# Mutating a minibinder against a Sutterellaceae nuclease

Target, a nuclease from Sutterellaceae: MNRTTLLNWVLPIAILLGAAAPHSHAATLTGQVVKVADGDTVTVLAQNGTRYRVRFLGIDAPEKNQAFGQDSRQNLDRLVYRKQVTVDYNGNDRYGRIVGKVLLDGKNINLEQIKSGSAWFYRHYAKDVAPADRKAYEAAEDAAKSAKLGLWKDASPTPPWDFRASERKATDTSGRHGRH

Starting binder: MKVYDDDDELYEMVAEEYKKLQKQYQEFNKEYLENGADNEEEFSEFEDMLDEMIELMEELEEEQ

Structure prediction before any mutation:
């Protein structure tokens, strides 16, 4: 198969952010959560007034239009909305979002979303997650499954990455792209 | 019109629009630094559009 597909699409973000392309180095953002977009994405308003879009590292929440998507968002909203958080991160994704670990009073909120059955451990990106956190995320996911918490109340929940793939096929079949 | 040609063209169109909207978001962010924090709805609308575009680009990438 041709190797030109996914890796070639890094270019638009790198060009857009050209002079500021992120390098892997530890960094910290502190600010107030002013929006919870879904169960793994927030906007943080820093003290200098800049808004940063933050994607939670190593987890994947149900999509807005997916089963438990609104419950996942509401759980994160309850935890962090209008709270001061610290985000530990190493860089931005190709869309310009900070990808990191969100801490509230020292508590790992990425982990709390998994513990409550509000998000999956996203193993595809496990290598970007610190080893201790990987271990904690895996254990928390297993415990949430066993306790049938949140999304695990469904005996056969669809992972968000499979849900996204099925949405693409439905769009192709209709001959029109859908809004989600 | 072929579906796979449409999907590749759609990805390119969305990616270009994403760049424009992200730049506008950054300019908007800069402009309102001094005006206070009561523009949350406008920021939220920008952020929703950016997130929808990311979602669509990710869906289109999974063809491969």
């Amino acid at each position: 198969m041709n190797r030109t597909t996914l890796l070639n699409w890094v270019l638009p973000i790198a060009i857009l952010l050209g002079a500021a392309a992120p390098h892997s180095h530890a960094a910290t953002l502190t600010g107030q959560v002013v929006k919870v977009a879904d169960g793994d994405t927030v906007t943080v308003l820093a003290q200098n007034g800049t808004r940063y879009r933050v994607r939670f590292l190593g987890i994947d929440a149900p999509e807005k239009n997916q089963a438990f998507g609104q419950d996942s968002r509401q759980n994160l909203d309850r935890l962090v909305y209008r709270k001061q958080v610290t985000v530990d991160y190493n860089g931005n994704d190709r869309y310009g979002r900070i990808v990191g670990k969100v801490l509230l009073d020292g508590k790992n909120i990425n982990l709390e979303q998994i513990k409550s059955g509000s998000a999956w451990f996203y193993r595809h990106y496990a290598k970007d997650v610190a080893p201790a956190d990987r271990k904690a995320y895996e254990a928390a996911e297993d415990a949430a499954k066993s306790a049938k918490l949140g999304l695990w109340k469904d005996a056969s929940p669809t992972p968000p990455w499979d849900f996204r793939a099925s949405e693409r096929k439905a769009t192709d079949t209709s001959g029109r792209h859908g809004r989600h | 019109m072929k579906v796979y040609d449409d999907d590749d063209e759609l990805y390119e169109m969305v990616a270009e629009e994403y760049k424009k909207l992200q730049k506008q978001y950054q300019e908007f962010n800069k402009e309102y630094l001094e005006n206070g924090a009561d523009n949350e709805e406008e920021f939220s609308e920008f952020e929703d559009m950016l997130d929808e575009m990311i979602e669509l680009m990710e869906e289109l990438e999974e063809e491969q």

All structures and effects on binding described here are computed predictions, not measurements.

## Mutant 1

Q: Do Asp51→Glu, Met53→His and Glu59→Ile loosen the binder's hold on the target?

A: No, the predicted hold becomes firmer, and this mutant becomes the parent sequence. In the binder's second helix, the longer Glu51 keeps the salt bridge to target Arg53, adds one to Arg97 and rests against Thr41, though it nears the like-charged Asp38. Ile59 replaces an acid that sits close to target Glu167, and lies against Arg164, Glu167 and Arg168. Binder position 53 makes no lasting contact either way. Better reach and less repulsion at 59 may both help, but their effects cannot be separated.

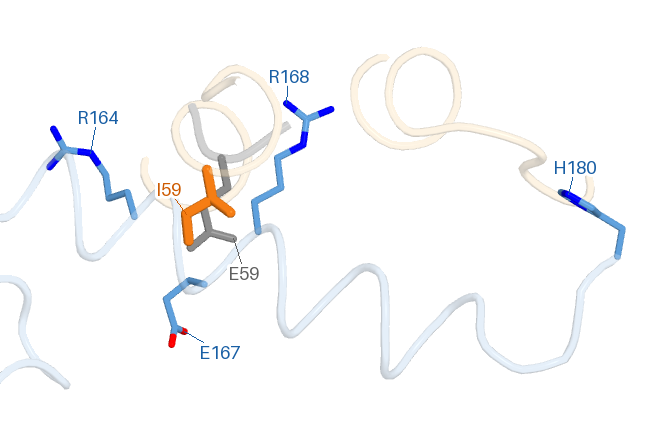
Glu59→Ile beside target Arg164, Glu167 and Arg168, with the old side chain gray, the new one orange and target residues blue. Only one of the repeated predictions is pictured each time, with dashes for its possible hydrogen bonds; the description keeps to bonds found in a majority of the models.

## Mutant 2

Q: Is binding increased, decreased or unchanged by Ile54→Met, Ile59→Gln and Gln64→Lys?

A: Decreased, by prediction, so the parent sequence stays. Binder Met54 still touches target Tyr95 and Arg97, and position 64 stays free. Gln59 trades isoleucine's packing along the target helix for a backbone hydrogen bond to Arg168, while binder Glu51 loses its salt bridge to target Arg97. Either loss could contribute.

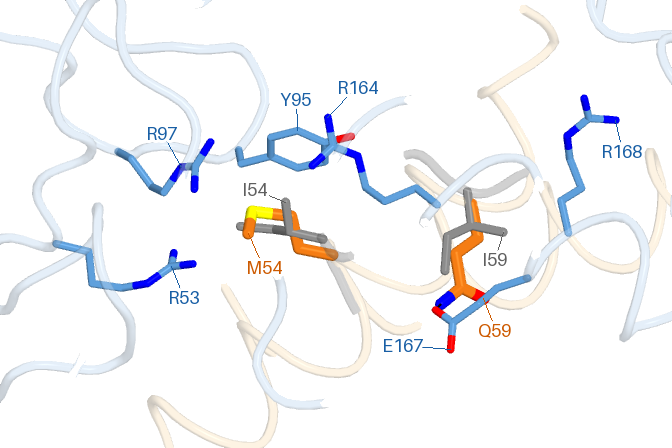
Ile59→Gln and Ile54→Met with target Tyr95, Arg97, Arg164 and Arg168.

## Mutant 3

Q: Would you keep or drop the mutant with Tyr25→Trp and Glu63→Pro?

A: Drop it; predicted binding suffers. In the binder's first helix, Trp25 retains contact with target Arg53 and adds Arg51, while tail position 63 only grazes the target either way. The binder shifts, parting its Tyr32 from target Gly49 and its Glu47 from target Arg53, which may outweigh the larger ring's gain.

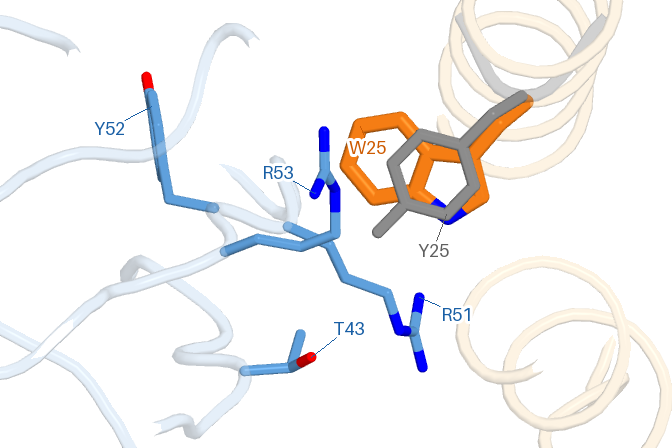
Tyr25→Trp near target Arg51 and Arg53.

## Mutant 4

Q: Does the mutant with Tyr4→Lys and Tyr18→Asn bind less well than the parent sequence?

A: Yes, it is predicted to bind less well and is set aside. Binder Tyr18, in the first helix, leans on target Tyr95 and hydrogen-bonds to that residue's backbone and to Arg53. The short Asn18 hardly reaches Tyr95. Lys4 also gives up a backbone hydrogen bond to target Arg176, so either lost tyrosine may matter.

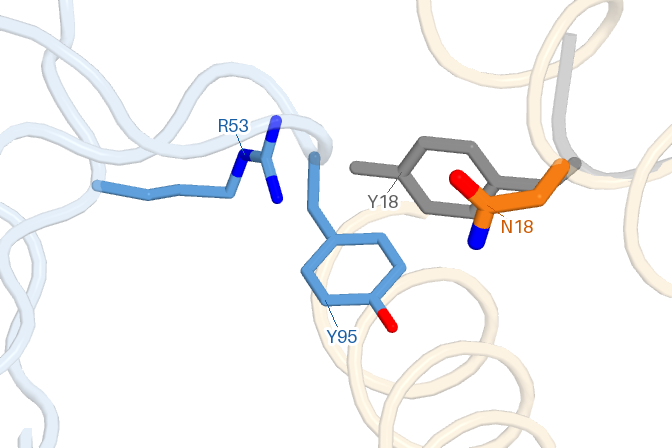
Tyr18→Asn facing target Arg53 and Tyr95.

## Mutant 5

Q: How is binding affected by Glu12→Ile and Gln26→Tyr?

A: It isn't, really, in the prediction, and the parent sequence stands. Neither first-helix position holds a contact with the target before or after, so the added hydrophobic surface probably goes unused.

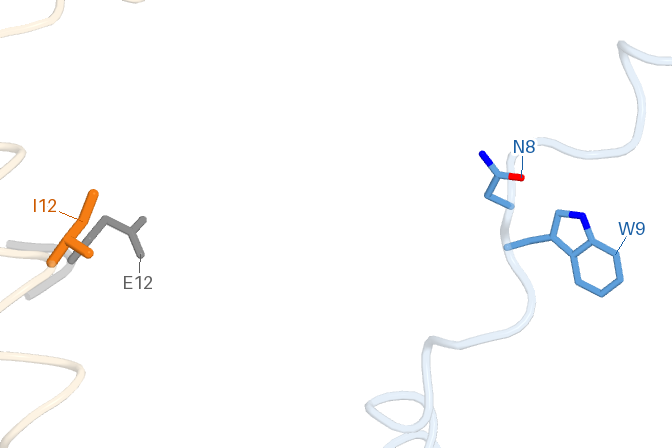
Glu12→Ile with target Asn8 and Trp9.

## Mutant 6

Q: How would you characterise the impact of Tyr11→Phe and Leu60→Gln on the bound state?

A: The modelled bound state is destabilised, so neither is kept. Phe11 loses tyrosine's faint contact with target Arg94, and position 60 hydrogen-bonds to target Arg168 before and after. These small changes explain little, although the binder also shifts and its Asp7 no longer rests against target Arg168.

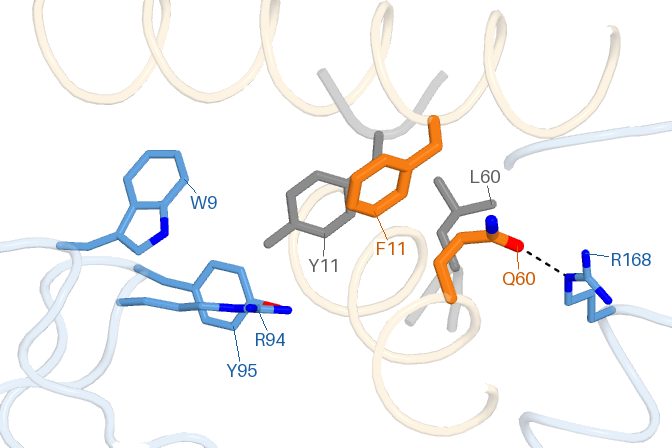
Leu60→Gln and Tyr11→Phe with target Arg94, Tyr95 and Arg168.

## Mutant 7

Q: Do Asp8→Ser, Ser44→His and Glu47→Asp weaken the binder's hold?

A: Yes, the predicted hold is greatly reduced, and the parent sequence stays. In the second helix, the shorter Asp47 still meets target Lys35 and Thr43 but no longer Arg53. His44 swaps serine's hydrogen bond to target Lys35 for packing there and a bond to the Val34 backbone. Ser8 loses only a glancing contact. The fit against these target strands may be sensitive to side-chain size, but the contacts do not explain so large a drop.

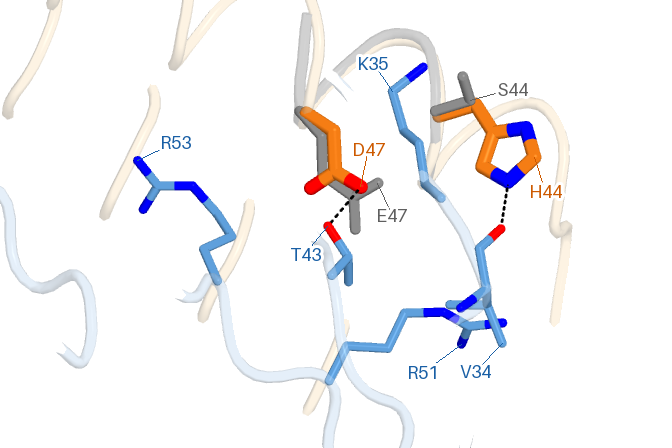
Glu47→Asp and Ser44→His against target Val34, Lys35, Thr43 and Arg53.

## Mutant 8

Q: Do Tyr4→Ala and Tyr18→Val leave binding increased, decreased or unchanged?

A: Predicted binding is decreased, and both are discarded. Val18 only brushes target Tyr95 and lacks tyrosine's hydrogen bonds, while Ala4 loses the link to target Arg176. As in mutant 4, the tyrosines are removed together, so their individual worth is unresolved.

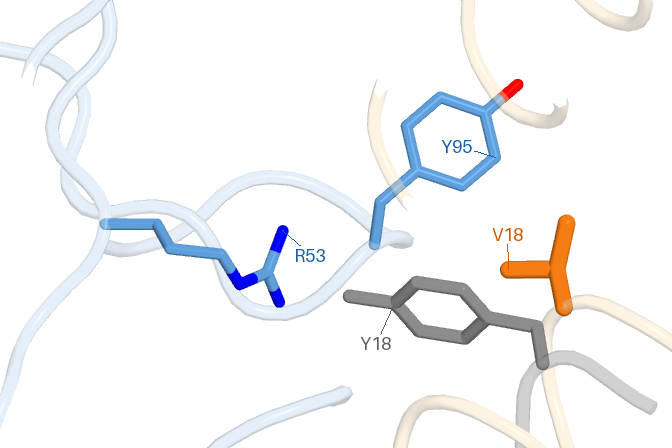
Tyr18→Val facing target Arg53 and Tyr95.

## Mutant 9

Q: Would you keep or drop Glu47→Ala with Ile54→Val?

A: Drop the pair; binding is expected to suffer. Ala47 still touches target Lys35 but loses Arg53 and the hydrogen-bonded Thr43. Val54 keeps target Tyr95 but falls short of Arg97. Trimming these central side chains probably loosens the second helix's fit.

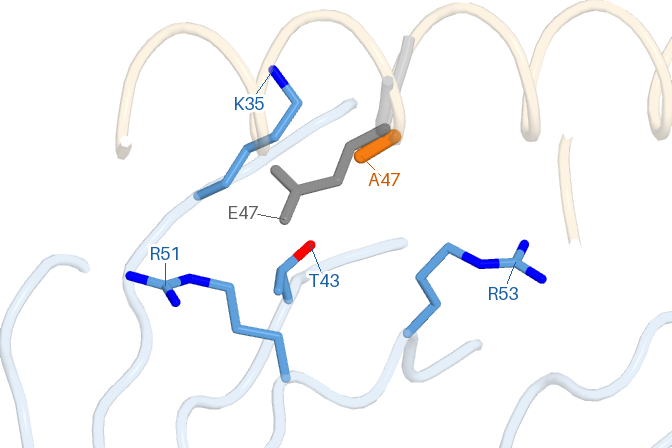
Glu47→Ala near target Lys35, Thr43 and Arg53.

## Mutant 10

Q: Does the mutant with Glu51→Arg and Glu55→Asp bind less well than the parent sequence?

A: Yes, far less well by prediction, and it is dropped. It cannot be placed reliably on the target, so its contacts are unknown. Binder Glu51 pairs with target Arg53 and Arg97, and an arginine there would plausibly turn attraction into repulsion. Asp55 retains a negative charge that, in the parent sequence, lies near target Glu63.

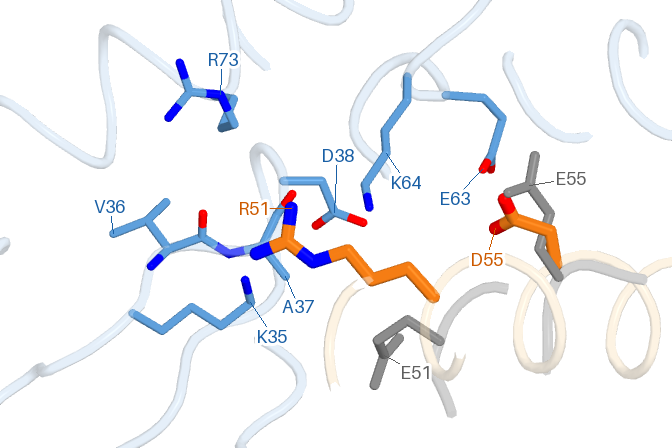
Glu51→Arg and Glu55→Asp, with the mutant laid onto the parent sequence's pose, near target Asp38, Glu63 and Lys64.

## Mutant 11

Q: How is binding affected by Tyr32→Phe, Glu47→His and Glu62→Met?

A: Negatively, as computed, so none is kept. Phe32 loses touch with target Gly49, while Met62 stays against target Arg164 and Ala165. His47 retains glutamate's partners and adds target Val42. Its lack of negative charge beside target Lys35 and Arg53 may cost more than the extra contact returns.

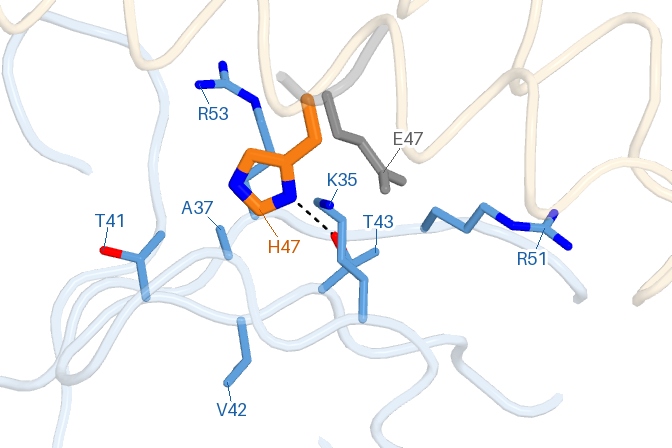
Glu47→His among target Lys35, Val42, Thr43 and Arg53.

## Mutant 12

Q: What do Ala15→Tyr and Phe43→Glu do to the bound state?

A: The predicted bound state is strongly destabilised, and the parent sequence stays. No dependable binding position emerges. Binder Phe43 lies against target Arg51, and although glutamate could in principle pair with arginine, the ring's flat surface may matter more. Binder Ala15 has no regular target contact, but a bulky tyrosine there could disturb the binder's own fold.

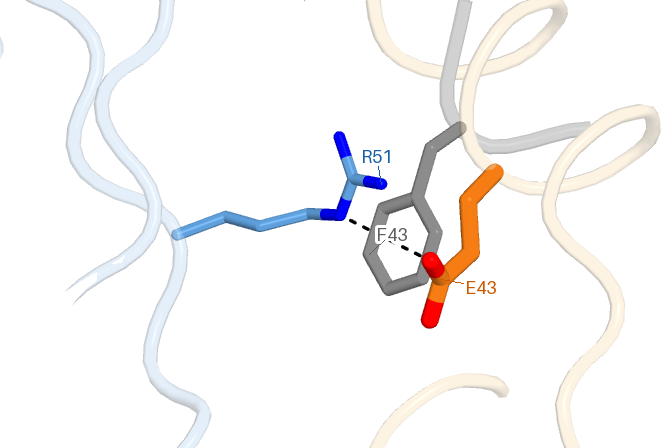
Phe43→Glu beside target Arg51.

## Mutant 13

Q: Do Asp7→Leu and Glu62→Ala reduce how well the binder holds on?

A: No, the predicted hold becomes firmer, and this is now the parent sequence. Binder Asp7, in the first helix, forms a salt bridge with target Arg168 but sits near the like-charged Asp172. Leu7 instead nestles against Arg168, Thr171 and Asp172. Ala62 keeps contact with target Arg164 and Ala165. Leucine's wider packing without repulsion is a plausible cause, though neither mutation is tested alone.

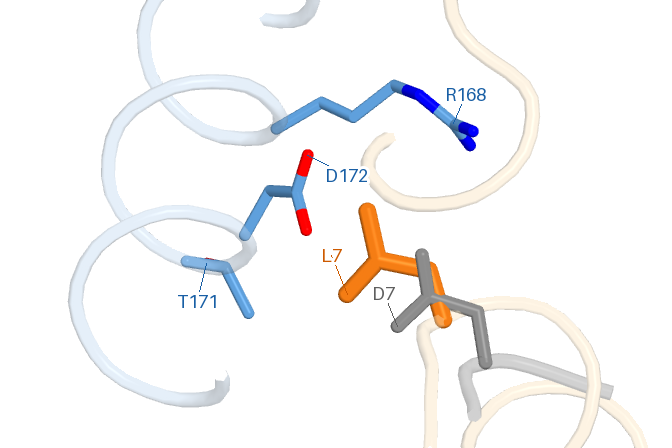
Asp7→Leu beside target Arg168, Thr171 and Asp172.

## Mutant 14

Q: Is binding increased, decreased or unchanged with Glu17→Asn, Lys30→Ile and Glu47→Asn?

A: Decreased in the model, so the parent sequence is retained. Binder positions 17 and 30 stay clear of the target. Asn47 still hydrogen-bonds to target Thr43 and touches Lys35 and Arg53, but has no charge to offer these basic neighbours. That may contribute, as may binder Asn29's lost packing against target Arg51.

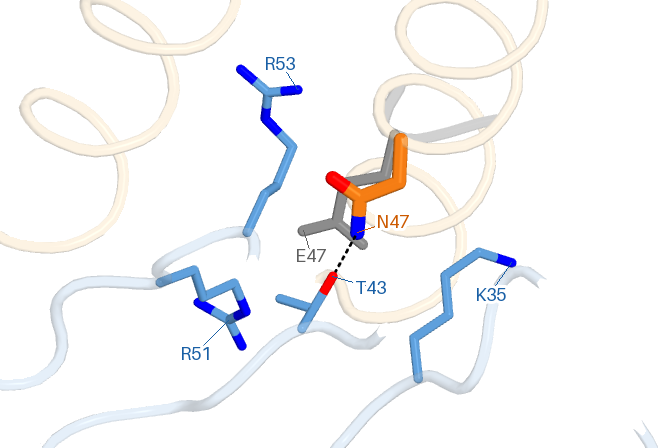
Glu47→Asn near target Lys35, Thr43 and Arg53.

## Mutant 15

Q: Would you keep or drop the mutant with Tyr18→Phe, Glu52→Asp and Glu58→Asp?

A: Either way; predicted binding hardly shifts, and the parent sequence stands. Phe18 loses tyrosine's hydrogen bonds but stays against target Tyr95. Asp52 gains a salt bridge to target Lys64, and Asp58 switches from target Arg97 to Arg94 while hydrogen-bonding to Tyr95. The ring at 18 may matter more than its hydroxyl, or the new polar contacts may compensate.

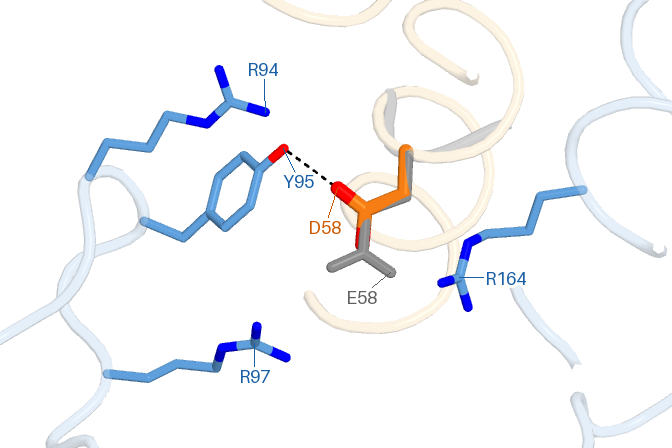
Glu58→Asp among target Arg94, Tyr95 and Arg97.

## Mutant 16

Q: Does the mutant with Glu40→Gln, Glu55→Leu and Glu63→Phe bind less well than the parent sequence?

A: No, it is predicted to bind about as well, though it is not carried forward. Leu55 replaces an acid near target Glu63 and packs against that residue and Arg164. Binder Phe63 settles on target Ala165 and Lys169. Gln40 exchanges a salt bridge with target Arg82 for hydrogen bonds to Arg51 and the Val34 backbone. Gains and losses may cancel.

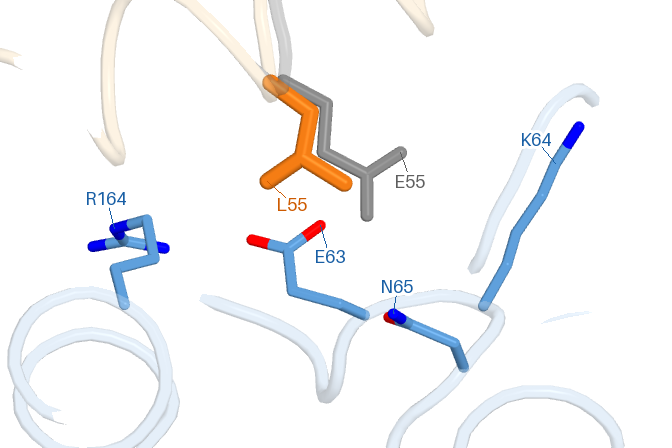
Glu55→Leu near target Glu63 and Arg164.

## Mutant 17

Q: How is binding affected by Glu47→His, Ile54→Val and Gln64→Val?

A: Very negatively, by prediction, and the mutant is dropped. His47 leaves target Lys35 and Thr43 for Arg51, Val54 loses target Tyr95 and Arg97, and Val64 has no stable partner. The binder moves, and its Asn29 detaches from target Arg51. Altering 47 and 54 together may unseat the second helix.

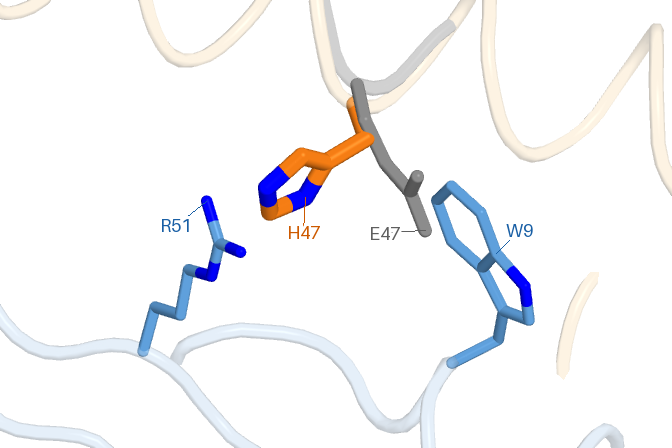
Glu47→His, with the old binder laid onto the new pose, shown with target Trp9 and Arg51.

## The resulting design

Mutant 13 is the best overall and is predicted to bind far better than the starting binder. It carries Asp7→Leu, Asp51→Glu, Met53→His, Glu59→Ile and Glu62→Ala.

Final sequence: MKVYDDLDELYEMVAEEYKKLQKQYQEFNKEYLENGADNEEEFSEFEDMLEEHIELMEILEAEQ

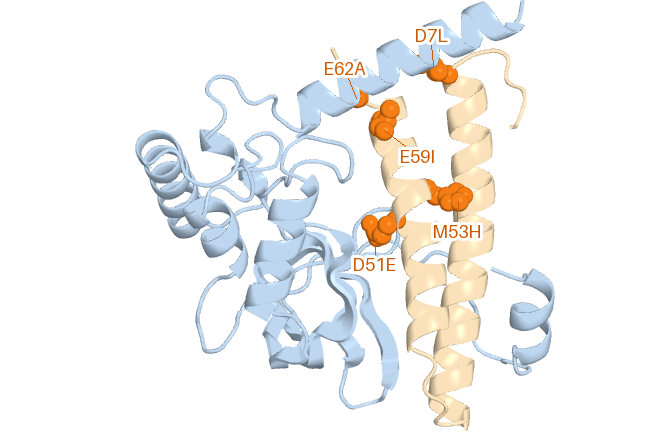
The whole final complex, with the target pale blue, the binder pale orange and side chains that differ from the start as orange spheres.

## What this target wants from a binder

Against the target's basic strands and nearby loop, the predictions favor long acidic side chains. Binder Glu51 bridges target Arg53 and Arg97, while binder Glu47 meets target Lys35 and Thr43. Every mutant that replaces Glu47 fares worse, although each carries other mutations too.

Along the target helix from Arg164 to Asp172, they favor nonpolar binder residues: Leu7, Ile59 and Ala62. This surface mixes positive and negative charges, so packing on its side chains seems more useful than presenting acids.

Around target Tyr95, they favor an aromatic ring at binder position 18 and isoleucine at 54. They also favor retaining binder Tyr25 against target Arg53 and binder Phe43 against target Arg51.

Because mutations come in groups, the cautions are tentative. The predictions argue against a positive charge at binder position 51, a shorter or uncharged residue at 47, valine at 54, a polar residue at 59, and loss of the rings at 4, 18 or 43.